# Reading a helical binder one substitution at a time

Target sequence: MSTDLIVRILKKIPFFEGLDARTLEFFARCATLIKVKKGEMIFREGQTSDKMYIIVQGKVEISRTGKDGQVRILAQLEHPDMLGEMTLLDGKPRSATAIAGEDSILFSLSRQDFQIFLKSNFPVALKIIETLSLRLRTADEQLGQS

Starting binder sequence: NKEKEIIKSAIKILKKLKKKADKIEKLLKKAKKNGMSDDIFDQFLYHLNSRKSLLDFLSNIAPDLEEDIKKGNFDSYFALVFAAQ

The target is a cyclic nucleotide-binding domain-containing protein from Bacillota. The binder is an 85-residue helical minibinder. Every structure here is a computed model, and every verdict on binding comes from a predicted interface score, not from an experiment.

The binder's first helix lies along the target's long C-terminal helix. Its residues Leu14, Leu17, Ile24, Leu27 and Leu28 run past the target's Ile129, Ser133, Leu136, Ala139 and Leu143, while Lys23 pairs with the target's Asp140. Nearer the start of that helix, Ile6, Ile7 and Ala10 gather around the target's Phe122.

The binder's second helix covers more varied ground. Tyr46 sits over the target's Ile62, Leu74, Ala75 and Met86. Leu54, Phe57, Leu58 and Ile61 fill a greasy stretch that includes the target's Phe114, Leu118, Ile128 and Leu132. Charged and polar residues rim this core: binder Asp39 and Asp42 pair with the target's Arg72, Asp64 pairs with Lys119, and Ser50 hydrogen-bonds to Glu85. Binder Arg51 lies close to the target's Arg135, and two positive charges repel. The third helix makes only slight contact.

Each candidate below starts from the best design so far, and is compared with it.

## 1. p.Lys23Tyr/Phe44Leu

Should p.Lys23Tyr/Phe44Leu be made, recognition of the target is predicted to deteriorate sharply. The best design so far stays as it is. In helix 1, Lys23 forms a salt bridge with the target's Asp140, whereas Tyr23 has no charge to offer and only grazes it. In helix 2, Phe44 rests on the target's Gln142 and Leu143, and the smaller Leu44 keeps just a light touch on Leu143. Lost charge pairing and lost bulk are both plausible reasons, but the pair can't be separated here.

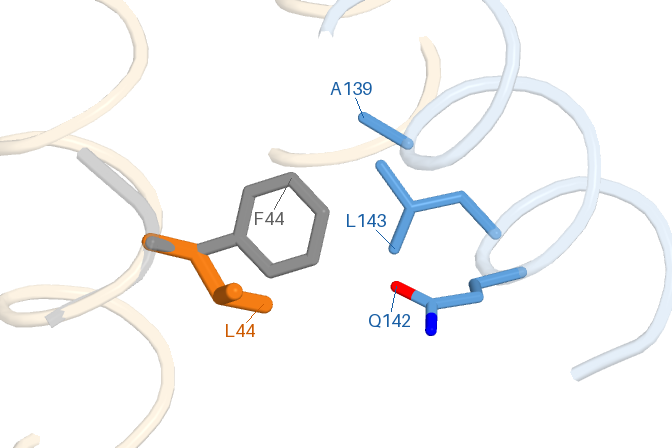
Close-up of p.Phe44Leu, with the old side chain gray, the new one orange, and the target's Ala139, Gln142 and Leu143 blue. Only one of the repeated predictions is pictured each time, with dashes for its possible hydrogen bonds; the text goes by what most predictions agree on, which may be fewer bonds.

## 2. p.Ser50Asn/Asp56Arg

For the p.Ser50Asn/Asp56Arg variant, we'd expect binding to be far weaker than the best design's, so neither substitution is kept. Both positions are in helix 2. Ser50 hydrogen-bonds to the target's Glu85, and Asp56 lightly touches Leu89. The model can't place the new pair reliably against the target, so there are no new contacts to reason from. Asp56Arg reverses a charge, which may matter, but nothing here shows which substitution does the harm.

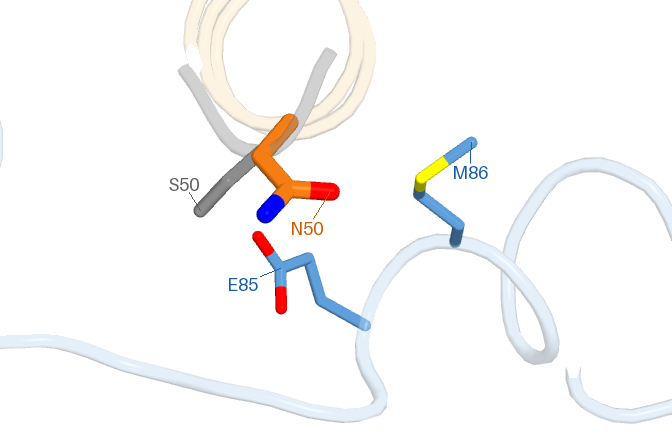
Close-up of p.Ser50Asn beside the target's Glu85 and Met86.

## 3. p.Leu54Met

The model suggests that p.Leu54Met leaves affinity for the target higher than before. This candidate becomes the best design so far, and Met54 is carried forward. Position 54 is in the middle of helix 2, facing the target's hydrophobic core. Leu54 touches Met82, Ile128 and Leu132. Met54 keeps Ile128 and Leu132, gives up Met82 and gains Phe114. A likely reason is that methionine's longer, unbranched side chain reaches the aromatic ring while staying hydrophobic.

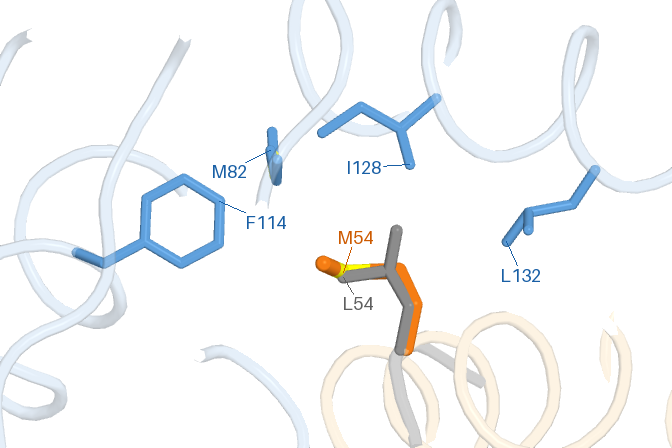
Close-up of p.Leu54Met among the target's Met82, Phe114, Ile128 and Leu132.

## 4. p.Ser50Gly

Should p.Ser50Gly be made, recognition of the target is predicted to continue essentially unaltered. The serine stays. Glycine has no side chain, so the hydrogen bond from Ser50 to the target's Glu85 disappears, leaving only faint contact with Glu85 and Met86. The prediction hardly moves, which suggests that this hydrogen bond, at the edge of the interface, contributes little.

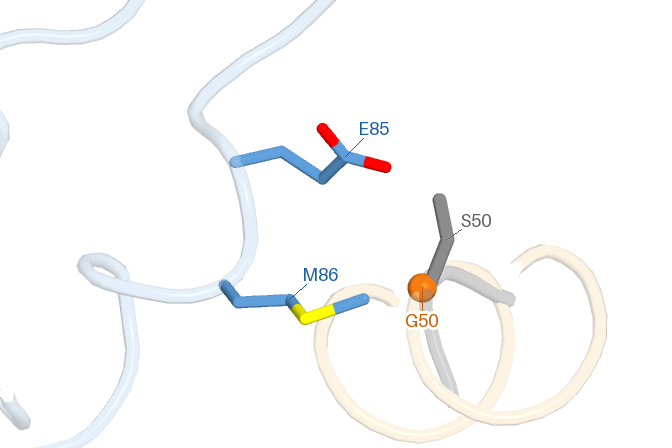
Close-up of p.Ser50Gly beside the target's Glu85 and Met86.

## 5. p.Leu27Phe/Ser50Arg

For the p.Leu27Phe/Ser50Arg variant, we'd expect binding to be far weaker than the best design's, and it is set aside. On paper the new contacts look attractive. Phe27, in helix 1, still rests on the target's Leu143. Arg50, in helix 2, forms a salt bridge with Glu85, hydrogen-bonds to the backbone of Met82 and lies against Met86.

Elsewhere, binder Ala21 gains Leu136 and Met54 gains Leu89, while Lys23 loses its salt bridge with Asp140, Tyr46 loses Met86 and Asp56 loses Leu89. The two larger side chains may disturb the fit around them, but the contacts don't settle which one is responsible.

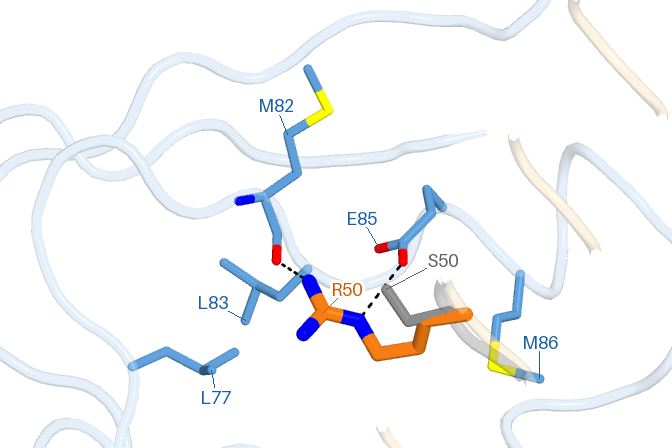
Close-up of p.Ser50Arg near the target's Leu77, Met82, Leu83, Glu85 and Met86.

## 6. p.Ala10Glu/Lys20Ala

The model suggests that p.Ala10Glu/Lys20Ala leaves affinity for the target far lower than before. Neither substitution is kept. Both are in helix 1. Ala10 sits against the target's Phe122, and Lys20 lies along Leu136 and forms a salt bridge with Asp140. The altered binder has no dependable modelled position, so its contacts can't be read. Glu10 would bring a charge to a greasy patch, and Ala20 would remove a useful one. Either could contribute, and the pair leaves their shares unknown.

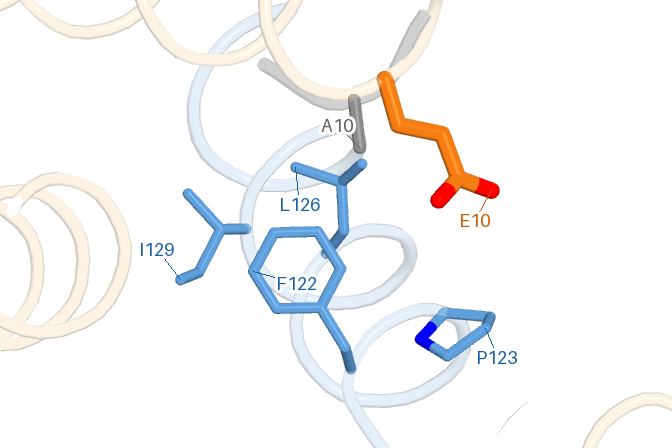
Close-up of p.Ala10Glu near the target's Phe122, Pro123, Leu126 and Ile129.

## 7. p.Leu27Val

Should p.Leu27Val be made, recognition of the target is predicted to stay about where it is. Leucine is retained. Position 27 is towards the end of helix 1, and valine, though smaller, still covers the target's Leu143. Staying hydrophobic is probably enough here.

Nearby contacts shift as well. Lys20 now lies against Asp140 and Ala21 meets Leu136, while Lys23 loses its salt bridge with Asp140 and Ile24 loses Ala139. That salt bridge can therefore vanish from the model without a predicted penalty, at least when other contacts adjust.

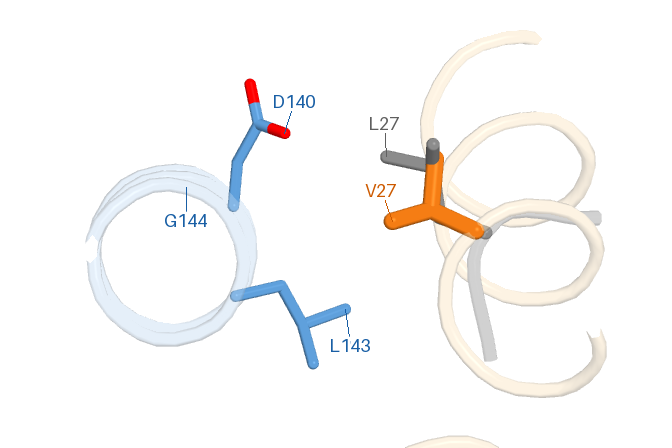
Close-up of p.Leu27Val near the target's Asp140, Leu143 and Gly144.

## 8. p.Asp64Ile/Phe78Leu

For the p.Asp64Ile/Phe78Leu variant, we'd expect binding to be weaker than the best design's, so it isn't adopted. Asp64, in helix 2, forms a salt bridge with the target's Lys119. Ile64 still lies against that lysine but can't pair with its charge, which is a likely part of the loss. Position 78, in helix 3, has no steady contact with the target before or after.

Elsewhere Met54 gains Met82 and Phe57 gains Arg111, while Ile6 loses Phe122 and Asp56 loses Leu89. Because the substitutions come together, the blame can't rest firmly on position 64.

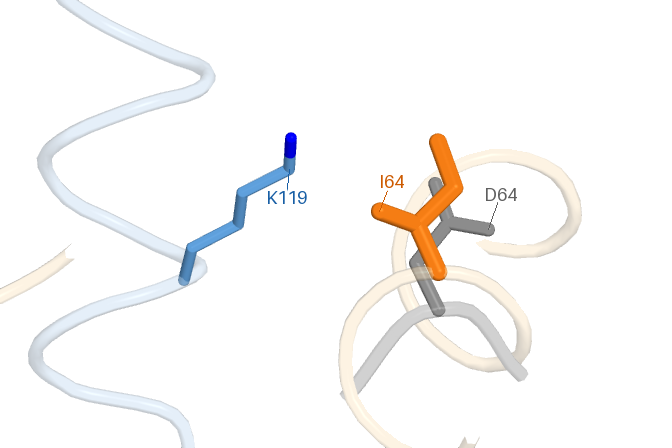
Close-up of p.Asp64Ile beside the target's Lys119.

## 9. p.Met54Ile

The model suggests that p.Met54Ile leaves affinity for the target far lower than before. Met54 remains. It touches the target's Phe114, Ile128 and Leu132, whereas Ile54 keeps only Leu132 from that set and picks up Glu85. Asp56 also loses its contact with Leu89. Isoleucine is just as greasy in character, but it is shorter and branches close to the backbone. That shape probably stops it from filling the space that methionine fills.

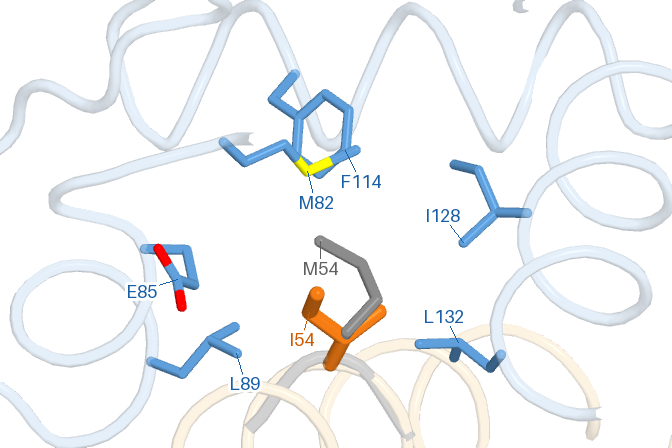
Close-up of p.Met54Ile near the target's Met82, Glu85, Leu89, Phe114, Ile128 and Leu132.

## 10. p.Tyr46Ile

Should p.Tyr46Ile be made, recognition of the target is predicted to deteriorate sharply, and the tyrosine is kept. In helix 2, Tyr46 spreads over the target's Ile62, Leu74, Ala75 and Met86, joining the strands to the neighbouring loop. With isoleucine there, the model no longer settles on a trustworthy arrangement. The likely reason is that isoleucine lacks the broad aromatic ring needed to cover this surface, though no reliable new contacts are available to confirm it.

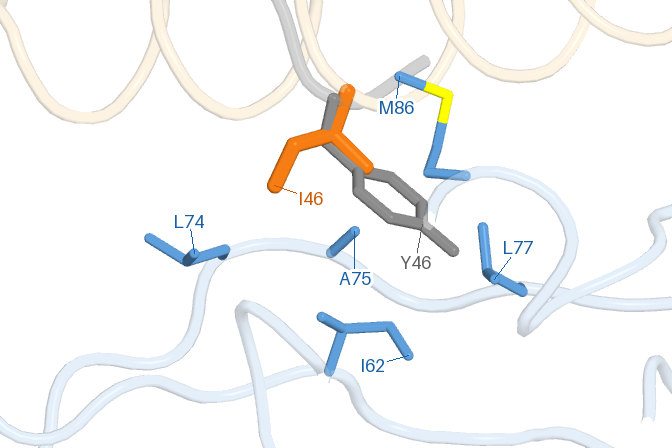
Close-up of p.Tyr46Ile near the target's Ile62, Leu74, Ala75, Leu77 and Met86.

## 11. p.Leu17Val

For the p.Leu17Val variant, we'd expect binding to be far weaker than the best design's. Leu17 therefore stays. It is in the middle of helix 1, against Ser133 and Leu136 on the target's long helix. Val17 holds on to Ser133 but loses Leu136, probably because its side chain is shorter. Binder Ala21 picks up Leu136 and Ile61 gains Phe122, yet neither appears to make up for the change.

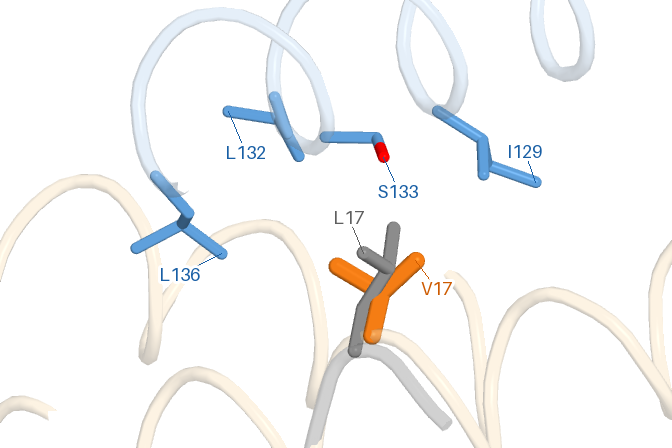
Close-up of p.Leu17Val near the target's Ile129, Leu132, Ser133 and Leu136.

## 12. p.Ile61Tyr

The model suggests that p.Ile61Tyr leaves affinity for the target far lower than before, so isoleucine remains. Ile61, in helix 2, rests on the target's Gln115, Leu118 and Lys119. Tyr61 keeps the last two, swaps Gln115 for Phe122, and hydrogen-bonds to the backbone of Leu118 and Lys119.

Around it, Asp38 pairs with Arg72, Asp42 pairs with Arg64 and Ser50 meets Met86, while Asp56 loses Leu89. These contacts don't explain so large a drop. Tyrosine's extra bulk may strain the fit, but that is only a guess.

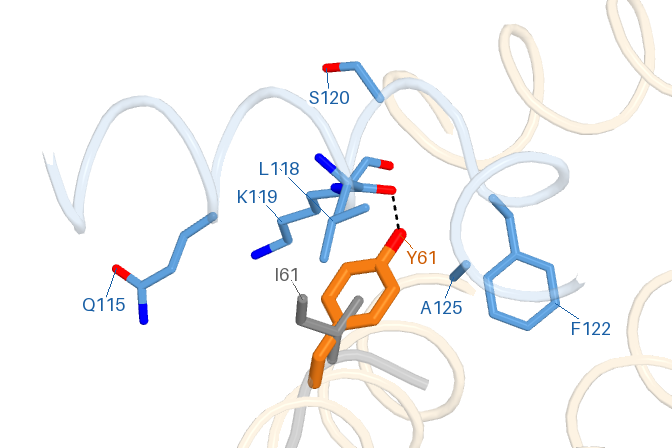
Close-up of p.Ile61Tyr near the target's Gln115, Leu118, Lys119, Ser120, Phe122 and Ala125.

## 13. p.Leu17Met

Should p.Leu17Met be made, recognition of the target is predicted to deteriorate, and Leu17 is again retained. Met17 keeps Ser133 and Leu136 on the target and adds Ile129 and Leu132. By contacts alone it should do at least as well as leucine, so they don't account for the result. What they do show is that reaching Leu136 isn't sufficient at this position.

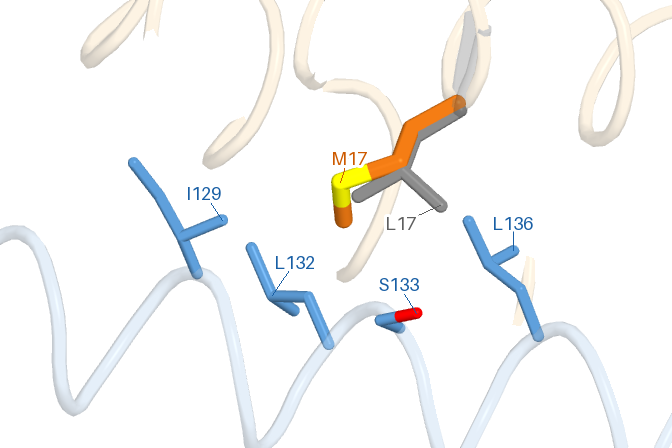
Close-up of p.Leu17Met near the target's Ile129, Leu132, Ser133 and Leu136.

## 14. p.Leu58Arg

For the p.Leu58Arg variant, we'd expect binding to be far weaker than the best design's, and the leucine stays. Leu58 is on the buried face of helix 2, against the target's Ile128. Arginine brings a long, positively charged side chain to a hydrophobic spot, which is the probable cause of the loss. The model gives no reliable placement for this candidate, so where Arg58 would go remains unknown.

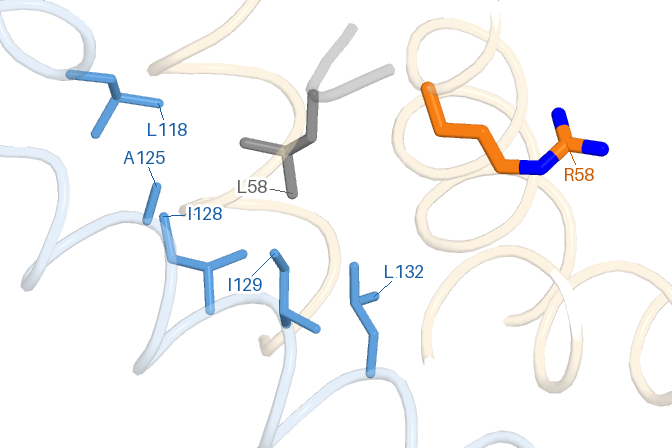
Close-up of p.Leu58Arg, laid onto the earlier design's pose, near the target's Leu118, Ala125, Ile128, Ile129 and Leu132.

## 15. p.Arg51Asp/Leu80Lys

The model suggests that p.Arg51Asp/Leu80Lys leaves affinity for the target higher than before. Both substitutions are carried forward in the new best design so far. In helix 2, Arg51 touches the target's Leu132, Arg135 and Leu136, with its positive charge close to that of Arg135. Asp51 keeps Leu132 and Arg135 and turns the repulsion into a salt bridge, a likely source of the gain.

Position 80, in helix 3, changes from a faint touch on Asp20 and Thr23 to a faint touch on Arg22. Ala21 gains Leu136 and Ile6 loses Phe122. Lys80's share is unresolved, since neither substitution is modelled alone.

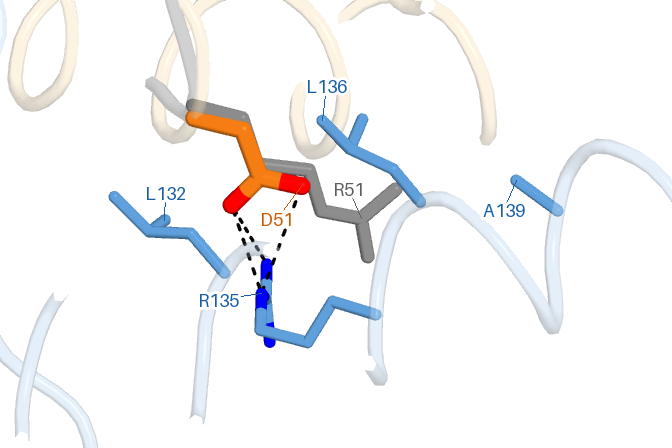
Close-up of p.Arg51Asp near the target's Leu132, Arg135, Leu136 and Ala139.

## 16. p.Ser50Ala/Tyr77His

Should p.Ser50Ala/Tyr77His be made, recognition of the target is predicted to stay about the same. The design keeps Ser50 and Tyr77. Ala50 loses the hydrogen bond to Glu85 and only skims Glu85 and Met86, much as glycine does there. Tyr77, in a loop, lies against the target's Lys119 and Ser120, while His77 moves to Arg22. Met54 also gains Glu85. The simplest reading is that neither edge position matters much, although opposing effects could cancel.

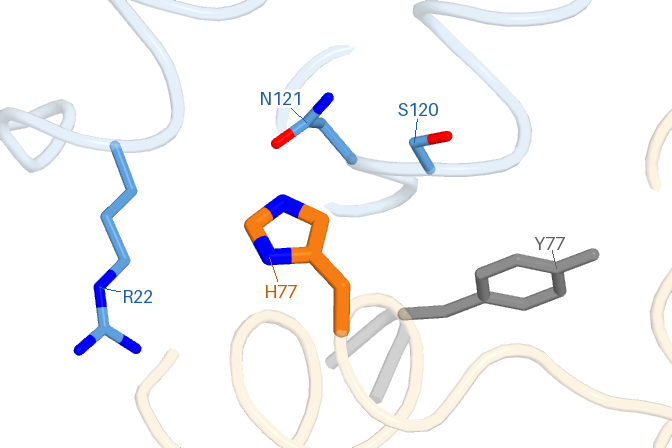
Close-up of p.Tyr77His, with the old binder laid onto the new pose, near the target's Arg22, Ser120 and Asn121.

## 17. p.Leu27Lys

For the p.Leu27Lys variant, we'd expect binding to be on par with the best design's, so Leu27 stays. Leucine covers the target's Leu143. Lysine gives up that contact and forms a salt bridge with Asp140 instead, while Met54 gains Glu85. One kind of attraction probably replaces another. Position 27 has both a greasy neighbour and an acidic one, which may be why it accepts such different side chains.

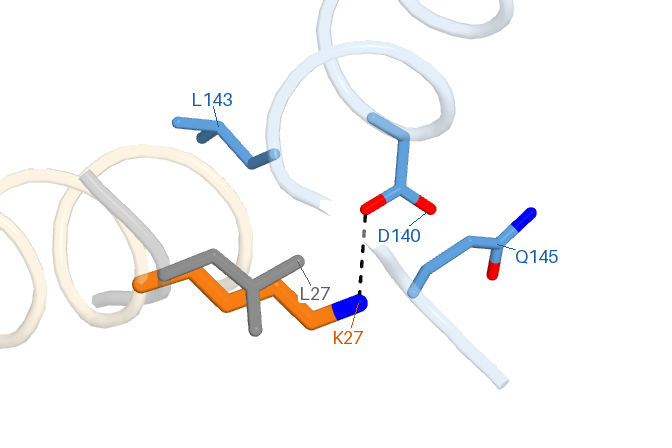
Close-up of p.Leu27Lys near the target's Asp140, Leu143 and Gln145.

## 18. p.Leu17Ile

The model suggests that p.Leu17Ile leaves affinity for the target lower than before. Leu17 stays in place. Ile17 has the same number of carbons as leucine but branches closer to the backbone. It keeps Ser133 and, like valine, loses Leu136, so side-chain shape is the likely problem. New contacts from Lys20, which pairs with Asp140, and from Asp64, which lies against Lys119, don't rescue the prediction.

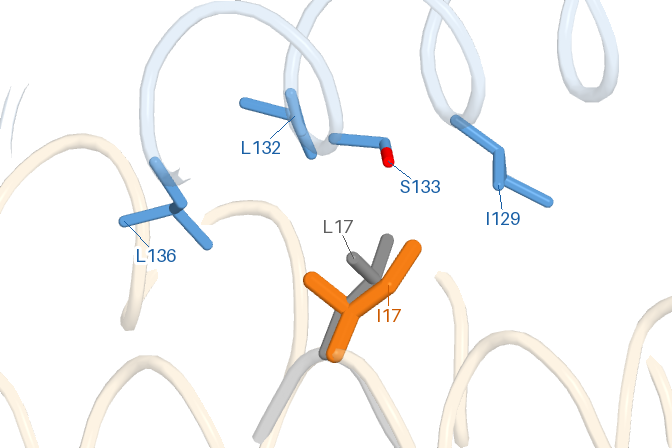
Close-up of p.Leu17Ile near the target's Ile129, Leu132, Ser133 and Leu136.

## 19. p.Ser53Ala

Should p.Ser53Ala be made, recognition of the target is predicted to continue much as it is, and the serine is kept. Ser53, in helix 2, hydrogen-bonds to the backbone of the target's Met86 and rests against that residue. Ala53 loses the hydrogen bond but still touches Met86 and adds Leu89, while Phe57 loses Leu89. The small, greasy alanine probably offsets the lost polar contact.

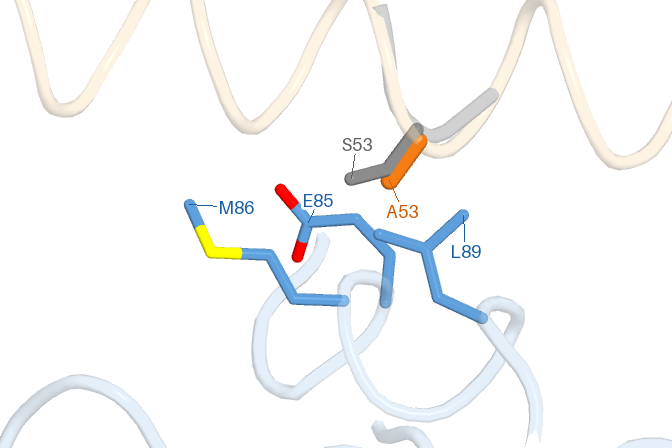
Close-up of p.Ser53Ala near the target's Glu85, Met86 and Leu89.

## The best design and what this target wants

The overall best design carries p.Arg51Asp/Leu54Met/Leu80Lys, and its predicted binding is far stronger than the starting design's.

Final binder sequence: NKEKEIIKSAIKILKKLKKKADKIEKLLKKAKKNGMSDDIFDQFLYHLNSDKSMLDFLSNIAPDLEEDIKKGNFDSYFAKVFAAQ

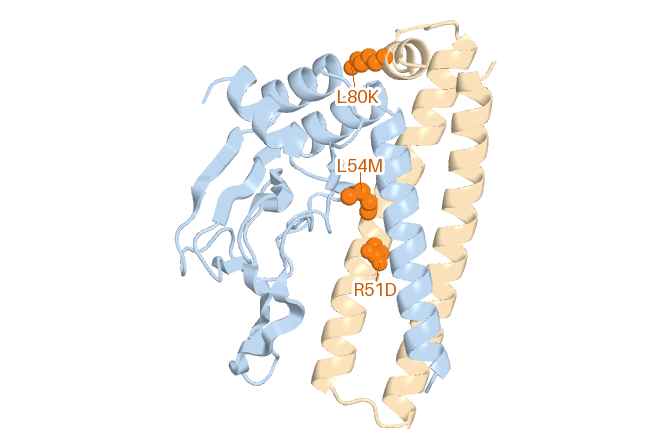
The whole final complex, with the target pale blue, the binder pale orange, and the side chains that differ from the start shown as orange spheres.

The predictions favor a hydrophobic core with exacting shapes. At position 54, methionine suits the pocket around the target's Phe114, Ile128 and Leu132 better than leucine, and far better than isoleucine. At 17, leucine outperforms valine, isoleucine and methionine, so neither greasiness nor reach is enough. Tyr46 should keep its broad ring over the target's strands, Ile61 shouldn't become tyrosine, and Leu58 should stay free of charge.

Around that core, charges should complement the target. An acid at 51 suits Arg135, though its gain arrives together with Lys80. An acid at 64 facing Lys119 also looks useful, with the doubt that position 78 changes alongside it. Lys20, Lys23, Phe44 and Ala10 are sensibly left alone, but their changes are modelled only in pairs.

Some positions are forgiving. Position 27 accepts leucine, valine or lysine, and 53 accepts serine or alanine. Position 50 tolerates glycine, and apparently alanine, while the poor candidates with asparagine or arginine there each carry a second substitution. New contacts alone are a weak guide: Tyr61 and Met17 both gain some, and both are predicted to bind less well.